Mutations in a nanobody against the Prop effector

The target was the Prop effector of Enterobacteriaceae: MTKRQRKNRKRINRLVEHWPELFNREKPQPLKVEIPDDLIQAIAIRELAFSAGALRAAVASYVQSPRYYRALMAGGARYDLKGQPCGEMTPQEQKEAETRLMVLNDRQKARKPR

The starting binder was a 124-residue nanobody: EVQLVESGGGLVQPGGSLRLSCAASGFDFSNYYMSWVRQAPGKGLEWVAVISPRSRLIDYVDSVKGRFTISRDNAKKSLYLQMNSLRAEDTAVYYCARDFFWTPGDFDEDDLVRGQGTLVTVSS

Structure prediction before any mutation:
Amino acid sequence: MTKRQRKNRKRINRLVEHWPELFNREKPQPLKVEIPDDLIQAIAIRELAFSAGALRAAVASYVQSPRYYRALMAGGARYDLKGQPCGEMTPQEQKEAETRLMVLNDRQKARKPR
Amino acid sequence: EVQLVESGGGLVQPGGSLRLSCAASGFDFSNYYMSWVRQAPGKGLEWVAVISPRSRLIDYVDSVKGRFTISRDNAKKSLYLQMNSLRAEDTAVYYCARDFFWTPGDFDEDDLVRGQGTLVTVSS
């Protein structure tokens, strides 16, 4: 496991620790579009030691992953901070997630020797 | 096809103001976080500001706080940057960027959807 993979795992685990009703490393689900606003507010209310920069990095690690892109491709509801449905994936959003996953897969193929 | 077209750049004296505009097409503008990023001569890309889809989250790099105002008009599919009290160090090409999500950190330039940019020169 690379240094980057360990850093990303730690970032995702931190999200799961604080908001286990929404974040799931193994089976992520589509997030509310404006979930960052809710997270910043929750950090302030709960007085968590979670800087804005650390939050941005953690969310990026979560949403820019193959598992998350696959969850978006499956479609269905988006979920809020309490794990409640609060919107729907669109076909355009699903197609964009497929494109993103294809790009990520192509990068992985280019790294593997044949 | 996704397109972002920036305008409003130009030459301005220190202390002056400019308003940058960005016209968006080819995607559902109202569902995306949008950002301004800039590139000073000989430097890398610097994130400047971000705005959420309904303008509830707005944030800036510290060096422009209080001087720059990001805004959007979802009906016109447009993004704006009002720049006041301009300084020489604000000289850069400014890009309108579509953010896939709220993640301005170490973004991969190959994955950043942005326009061609508009040049802002702040000089006496």
């Amino acid at each position: 496991m690379t240094k980057r993979q360990r850093k990303n795992r730690k970032r995702i685990n931190r999200l799961v620790e604080h908001w286990p009703e929404l974040f799931n490393r193994e089976k992520p689900q589509p997030l509310k579009v404006e979930i960052p606003d809710d997270l910043i507010q929750a950090i302030a209310i709960r007085e968590l030691a979670f800087s804005a920069g650390a939050l941005r990095a953690a969310v990026a690690s979560y949403v820019q992953s193959p598992r998350y892109y696959r969850a978006l491709m499956a479609g269905g509801a988006r979920y809020d901070l309490k794990g409640q449905p609060c919107g729907e994936m669109t076909p355009q959003e699903q197609k964009e997630a497929e494109t993103r996953l294809m790009v990520l897969n192509d990068r992985q193929k280019a790294r593997k020797p044949r | 096809e996704v397109q972002l077209v920036e305008s409003g750049g130009g030459l301005v004296q220190p202390g002056g103001s400019l308003r940058l505009s960005c016209a968006a097409s080819g995607f559902d503008f109202s569902n995306y976080y949008m950002s301004w990023v800039r590139q000073a001569p000989g430097k890398g890309l610097e994130w400047v500001a971000v705005i959420s889809p309904r303008s509830r989250l707005i944030d800036y790099v510290d060096s422009v706080k209080g001087r720059f105002t990001i805004s959007r008009d979802n009906a016109k599919k447009s993004l704006y940057l009002q720049m006041n009290s301009l300084r020489a160090e604000d000289t850069a090409v400014y890009y309108c960027a579509r953010d896939f999500f709220w993640t301005p950190g170490d973004f991969d330039e190959d994955d950043l959807v942005r326009g061609q940019g508009t040049l802002v020169t702040v000089s006496s």

The site was largely helical. On the target, V33, P36, I40, V59 and V63 offered nonpolar surface, E34, D37 and E96 carried negative charge, and R11, R56, R100 and R107 positive charge. Numbering is sequential along each chain and follows no antibody scheme. Binding was never measured; all structures and outcomes here were computed.

The first step changed binder R to W at position 54, in CDR2. The starting design, which served as the reference, could not be placed reliably on the target, so the arginine's contacts were unknown. The predicted effect on binding was unfavorable. The variant's placement was also uncertain, leaving the result unexplained.

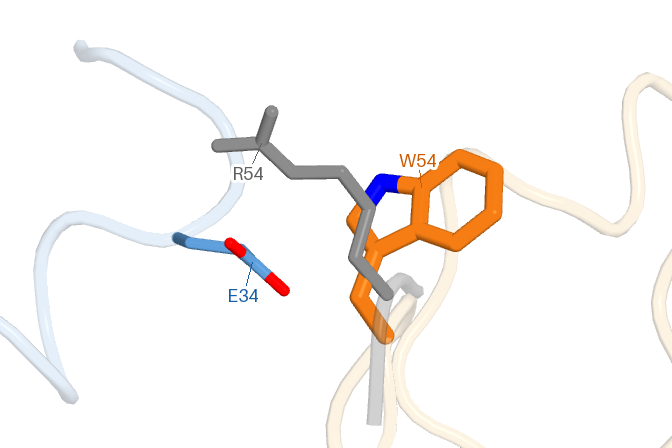
R to W at position 54, with the old side chain gray, the new one orange and target E34 blue. In every panel, a dashed line is a polar contact in that particular model; the text goes by what most predictions agree on, which may be fewer bonds.

The second step combined Y to W at position 33, in CDR1, with D to E at position 111, in CDR3, again without known contacts. Put simply, the pair was predicted to make the binder stick less tightly. No dependable pose emerged to show why.

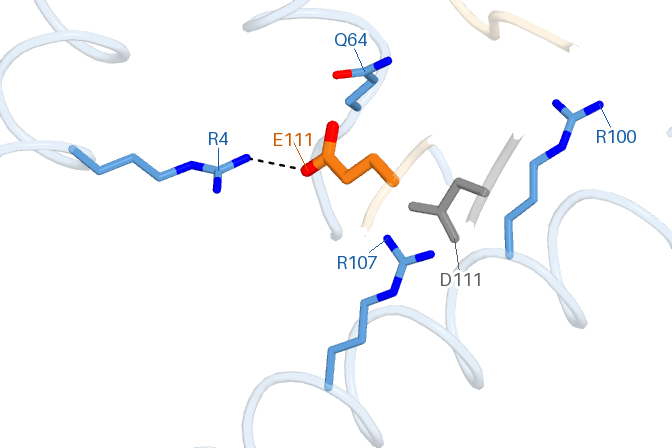
D to E at position 111, with target R4, Q64, R100 and R107.

The third step changed P to G at position 104 and D to W at position 111, both in CDR3 of the unplaced starting design. According to the prediction, this variant bound far better, and it became the reference. Binder W111 lay against target T99 and R100, while G104 only grazed target R56. A more flexible loop and a larger nonpolar surface may both have helped.

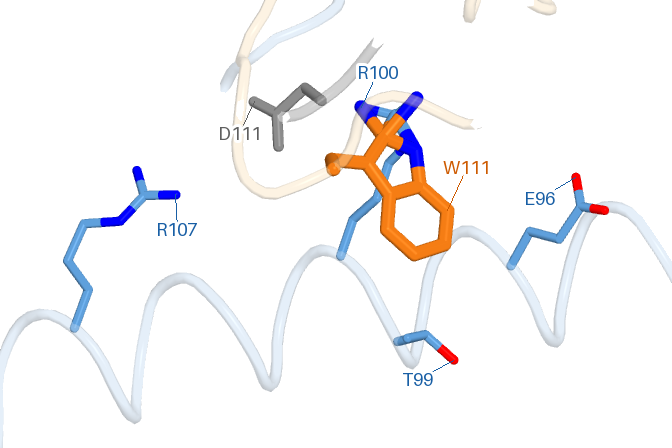
D to W at position 111, with target E96, T99, R100 and R107.

Next, R to N at position 54 replaced an arginine that formed a salt bridge with target E34. The mutation appeared to have little effect on predicted binding and was not kept. Asparagine hydrogen-bonded to target E34 and D37, which plausibly made up for the lost charge pair.

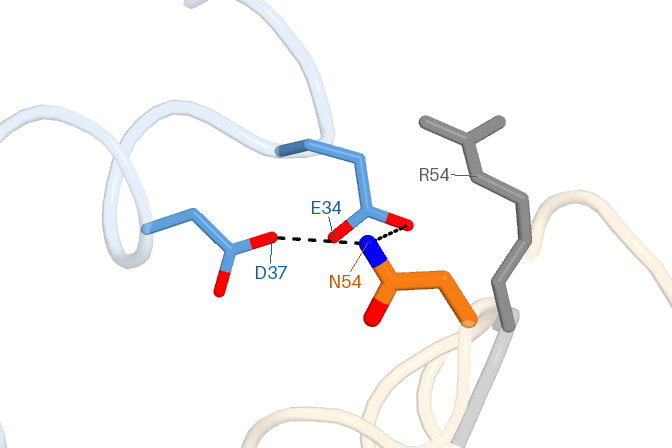
R to N at position 54, with target E34 and D37.

In CDR3, F to P at position 101 replaced a ring nestled among target L31, V33, I35, P36, V59 and V63. The computed verdict on binding was strongly unfavorable. The binder no longer had a reliable pose. Proline probably could not fill this hydrophobic patch, and may also have bent the loop.

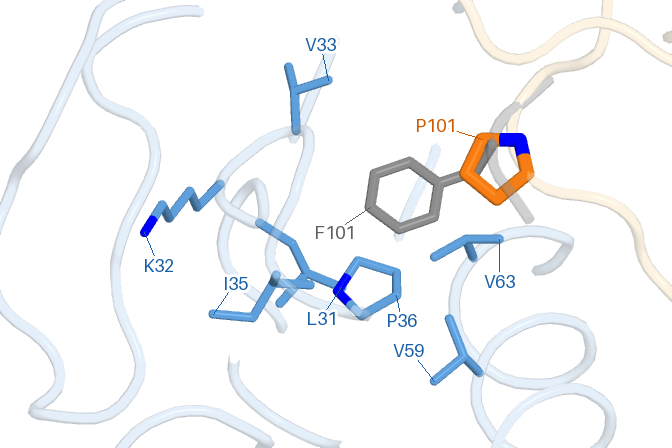
F to P at position 101, overlaid on the earlier pose, with target L31, V33, I35, P36, V59 and V63.

The sixth step paired W to Y at position 102 with D to H at position 108. The tryptophan had touched target P36, I40, L55, R56 and V59; the aspartate had made a salt bridge with target R107 and a backbone hydrogen bond to Q64. In short, the binder was expected to hold much less tightly. Its position became uncertain, and either the smaller ring or the missing charge could have been responsible.

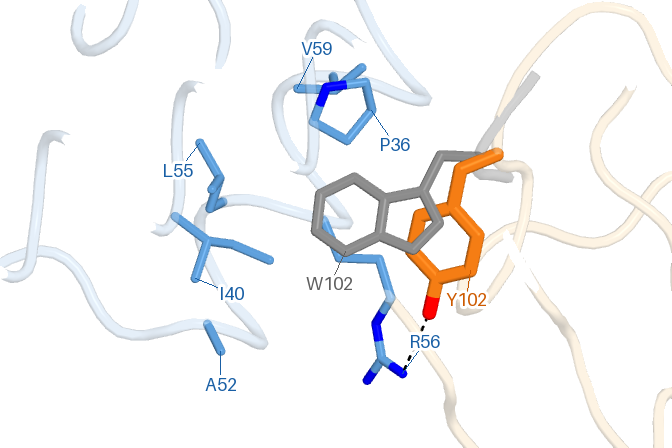
W to Y at position 102, with target P36, I40, L55, R56 and V59.

R to K at position 54 was then combined with G to P at position 104. The arginine had paired with target E34, and the glycine had skimmed target R56. The prediction had this variant binding far worse than the reference. Lysine still touched target E34, without a salt bridge, and proline met target R56. The pose shifted, however, parting binder Y33 from target V33 and binder F100 from target Y69. Since asparagine had been tolerated at position 54, the rigid proline was the likelier cause.

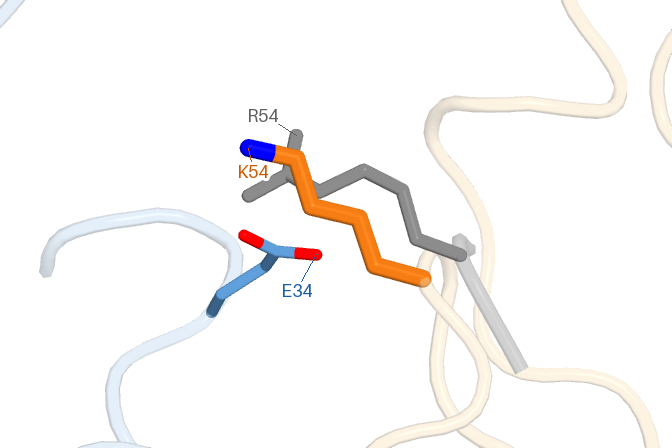
R to K at position 54, with target E34.

The eighth step joined L to F at position 57, in CDR2, with G to E at position 104. The leucine had rested on target P36 and I40, and the glycine lay at the edge of target R56. The mutations appeared to impair modelled binding severely. No trustworthy pose remained, so crowding by either larger side chain was only a possibility.

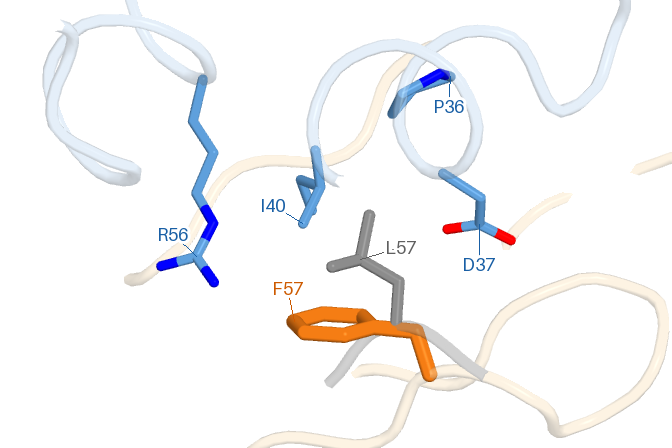
L to F at position 57, with target P36, D37, I40 and R56.

W to V at position 102 replaced the indole spanning target P36, I40, L55, R56 and V59. Evaluated for binding, it drew a strongly unfavorable prediction. Valine found no stable contact, and the binder shifted: its Y33 traded target V33 for a hydrogen bond to D37, and its F100 left target Y69. The broad tryptophan ring had probably anchored the loop.

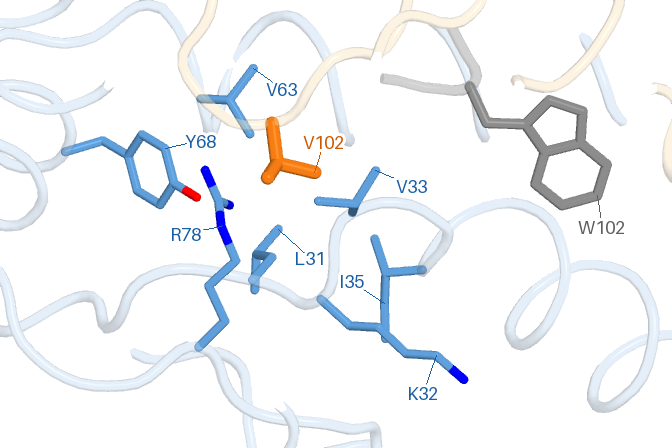
W to V at position 102, with the old binder overlaid on the new pose and target L31, V33, I35, V63 and Y68.

The tenth step changed Y to F at position 33 and R to K at position 56. The tyrosine had touched target V33 and P36 and hydrogen-bonded to the V33 backbone; the arginine had leaned on target D37. Simply stated, the predicted grip became much weaker. The variant could not be placed with confidence. Loss of the hydroxyl or of the guanidinium group may have mattered, but the two were not separated.

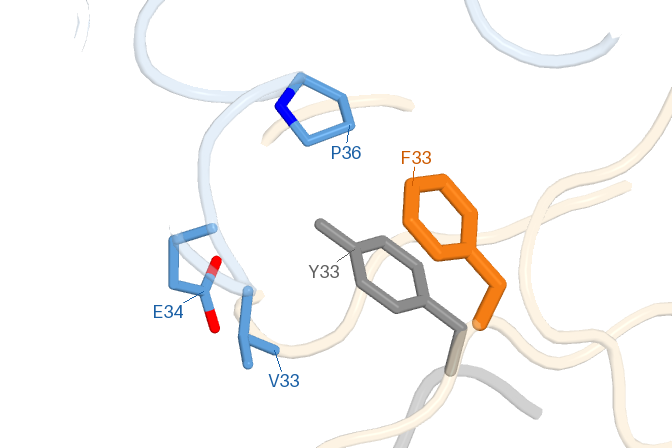
Y to F at position 33, with target V33, E34 and P36.

F to P at position 100 replaced a CDR3 ring that contacted target V63, Y68, Y69, L72 and R100. By the prediction, the variant bound better than the reference, and it was carried forward. Proline retained only target R100, while the backbone of binder G26 gained a hydrogen bond to target Q92. The contacts did not readily explain the gain; proline may have steadied a useful loop shape.

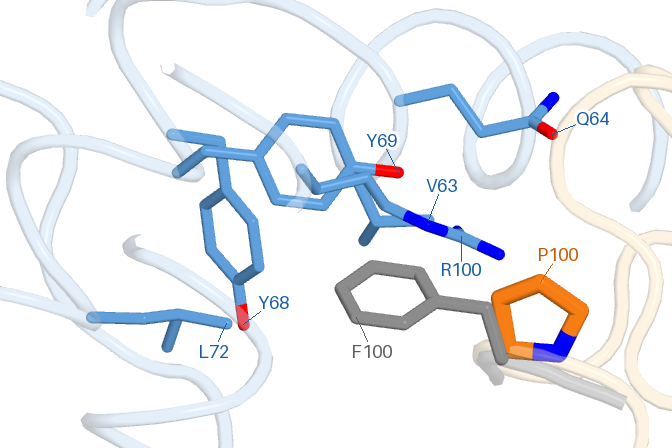
F to P at position 100, with target V63, Y68, Y69, L72 and R100.

The twelfth step combined Y to I at position 33 with W to L at position 111. The tyrosine had engaged target V33 and P36, and the tryptophan target R100, V103 and L104. Together the mutations appeared to improve predicted binding, giving a new reference. Isoleucine kept target P36, and leucine kept target R100 and V103. Binder N31 and W47 gained contacts with target V33 and R56, respectively, and binder S52 hydrogen-bonded to target D37. Losses included the hydrogen bond from binder G26 and a salt bridge between binder R56 and target D37. The smaller side chains may have let the surfaces settle differently, though neither could be credited alone.

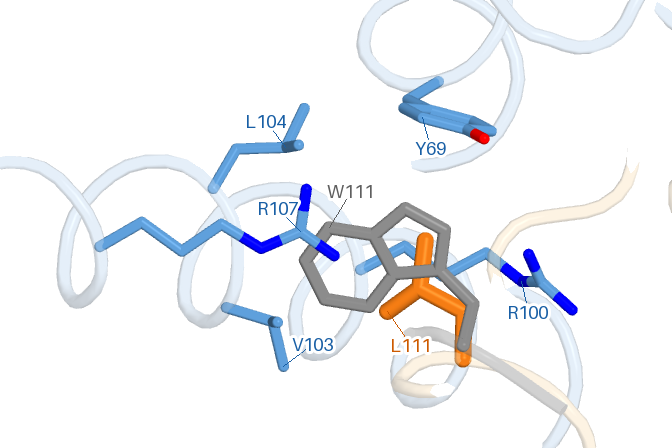
W to L at position 111, with target R100, V103 and L104.

V to Y at position 50 and P to A at position 100 followed, at residues that only brushed target R56 and R100, respectively. The computed effect on binding was neutral, and the reference stood. Tyrosine leaned against target R56, binder L57 reached target A52, and alanine remained peripheral. Both positions seemed tolerant, although opposing effects could have cancelled.

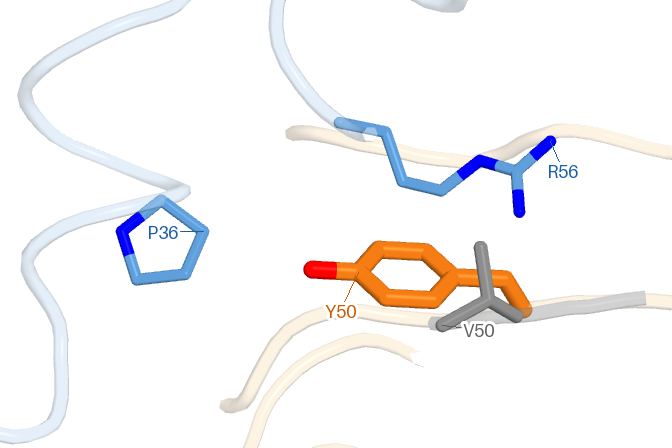
V to Y at position 50, with target P36 and R56.

The fourteenth step paired L to N at position 57 with G to Y at position 105. The leucine had covered target P36 and I40, while the glycine scarcely reached target R56. In plain terms, the binder was predicted to stick far less tightly. Asparagine hydrogen-bonded to target D37 but left P36, and tyrosine added little contact. CDR3 gained contacts elsewhere, while those recently made by binder N31, W47 and S52 disappeared. A polar group on a nonpolar patch, or lost glycine flexibility, could have accounted for this.

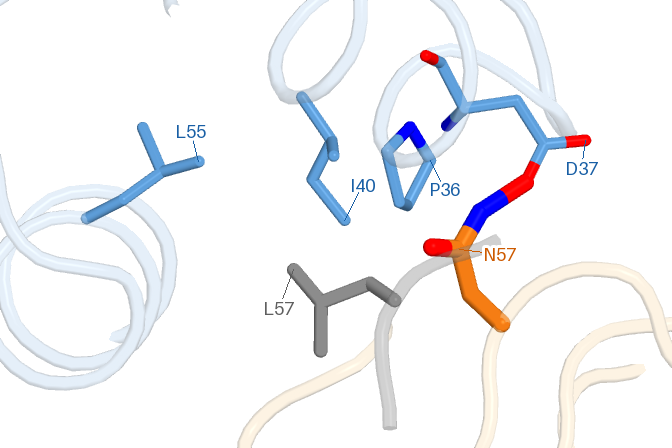
L to N at position 57, with target P36, D37, I40 and L55.

R to Y at position 56 altered a CDR2 residue that touched target D37 and Q41 and hydrogen-bonded through its backbone to D37. As modelled, the variant bound worse than the reference. Tyrosine preserved those contacts, but binder R54 fitted less closely against target E34, and binder D106 lost its salt bridge to target R11. Removing positive charge beside an acidic patch may have contributed.

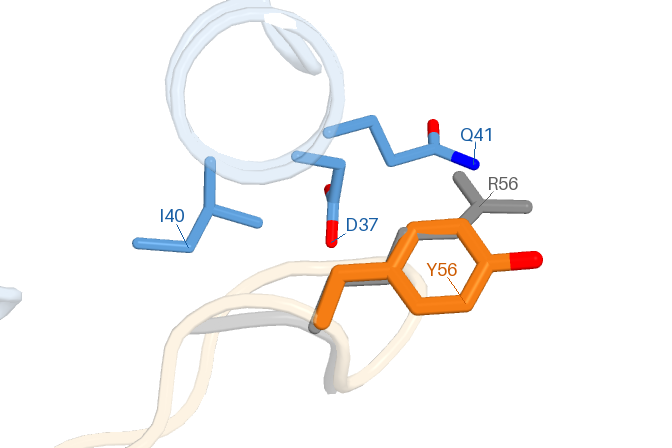
R to Y at position 56, with target D37, I40 and Q41.

S to L at position 55 was combined with D to P at position 108. The serine backbone had hydrogen-bonded to target D37, and the aspartate had paired with target R107. The mutations appeared to weaken predicted binding greatly. Leucine kept the backbone bond, but proline had no lasting partner. Binder R54 switched its salt bridge from target E34 to D38, coming close to the like charge of target K32. Disturbed charge pairing in either loop was a plausible cause.

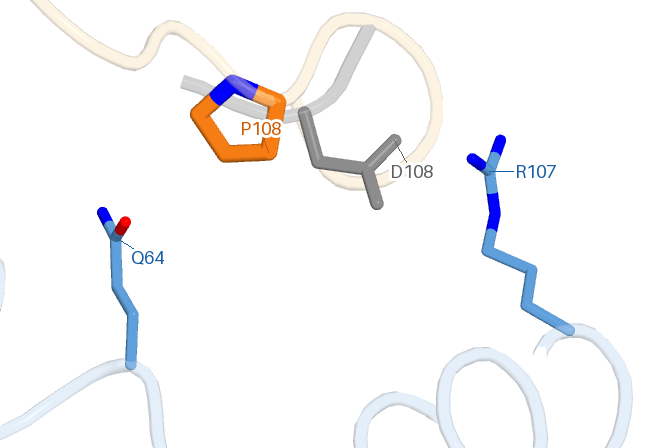
D to P at position 108, with target Q64 and R107.

The best design came from the twelfth step, carried I33, P100, G104 and L111, and was predicted to bind far better than the start: EVQLVESGGGLVQPGGSLRLSCAASGFDFSNYIMSWVRQAPGKGLEWVAVISPRSRLIDYVDSVKGRFTISRDNAKKSLYLQMNSLRAEDTAVYYCARDPFWTGGDFDEDLLVRGQGTLVTVSS

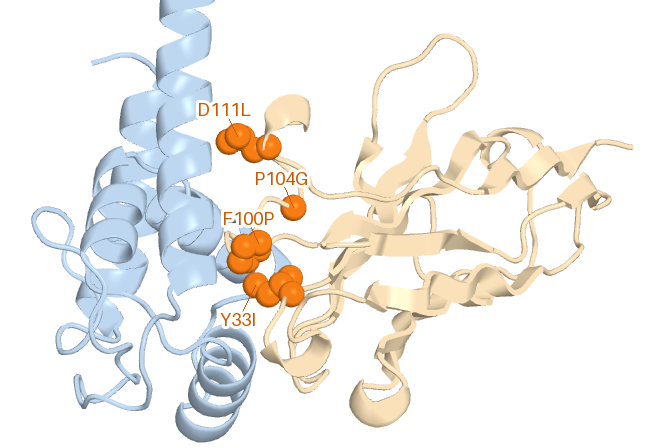
The final complex, with the target pale blue, the binder pale orange and side chains that differ from the start as orange spheres.

Against this target, the predictions favored a hydrophobic center: aromatic F101 and W102 on target V63, V59 and P36, with aliphatic I33 and L57 around target P36 and I40. They favored complementary polar groups around it. Binder S52 and the CDR2 backbone hydrogen-bonded to target D37, binder R54 and R98 paired with target E34 and E96, and binder D59, D106, D108 and D110 faced target R56, R11 and R107. Asparagine could serve at position 54. The preferred CDR3 had proline at 100, glycine at 104 and a nonpolar residue at 111, against target R100 and V103.

The clearest things to avoid in the binder were proline at 101 and a small side chain at 102, followed by tyrosine at 56 and, in the starting design, tryptophan at 54. With less certainty, because the mutations came in pairs, the predictions also discouraged replacing binder L57, G104 or G105, or removing the negative charge at 108.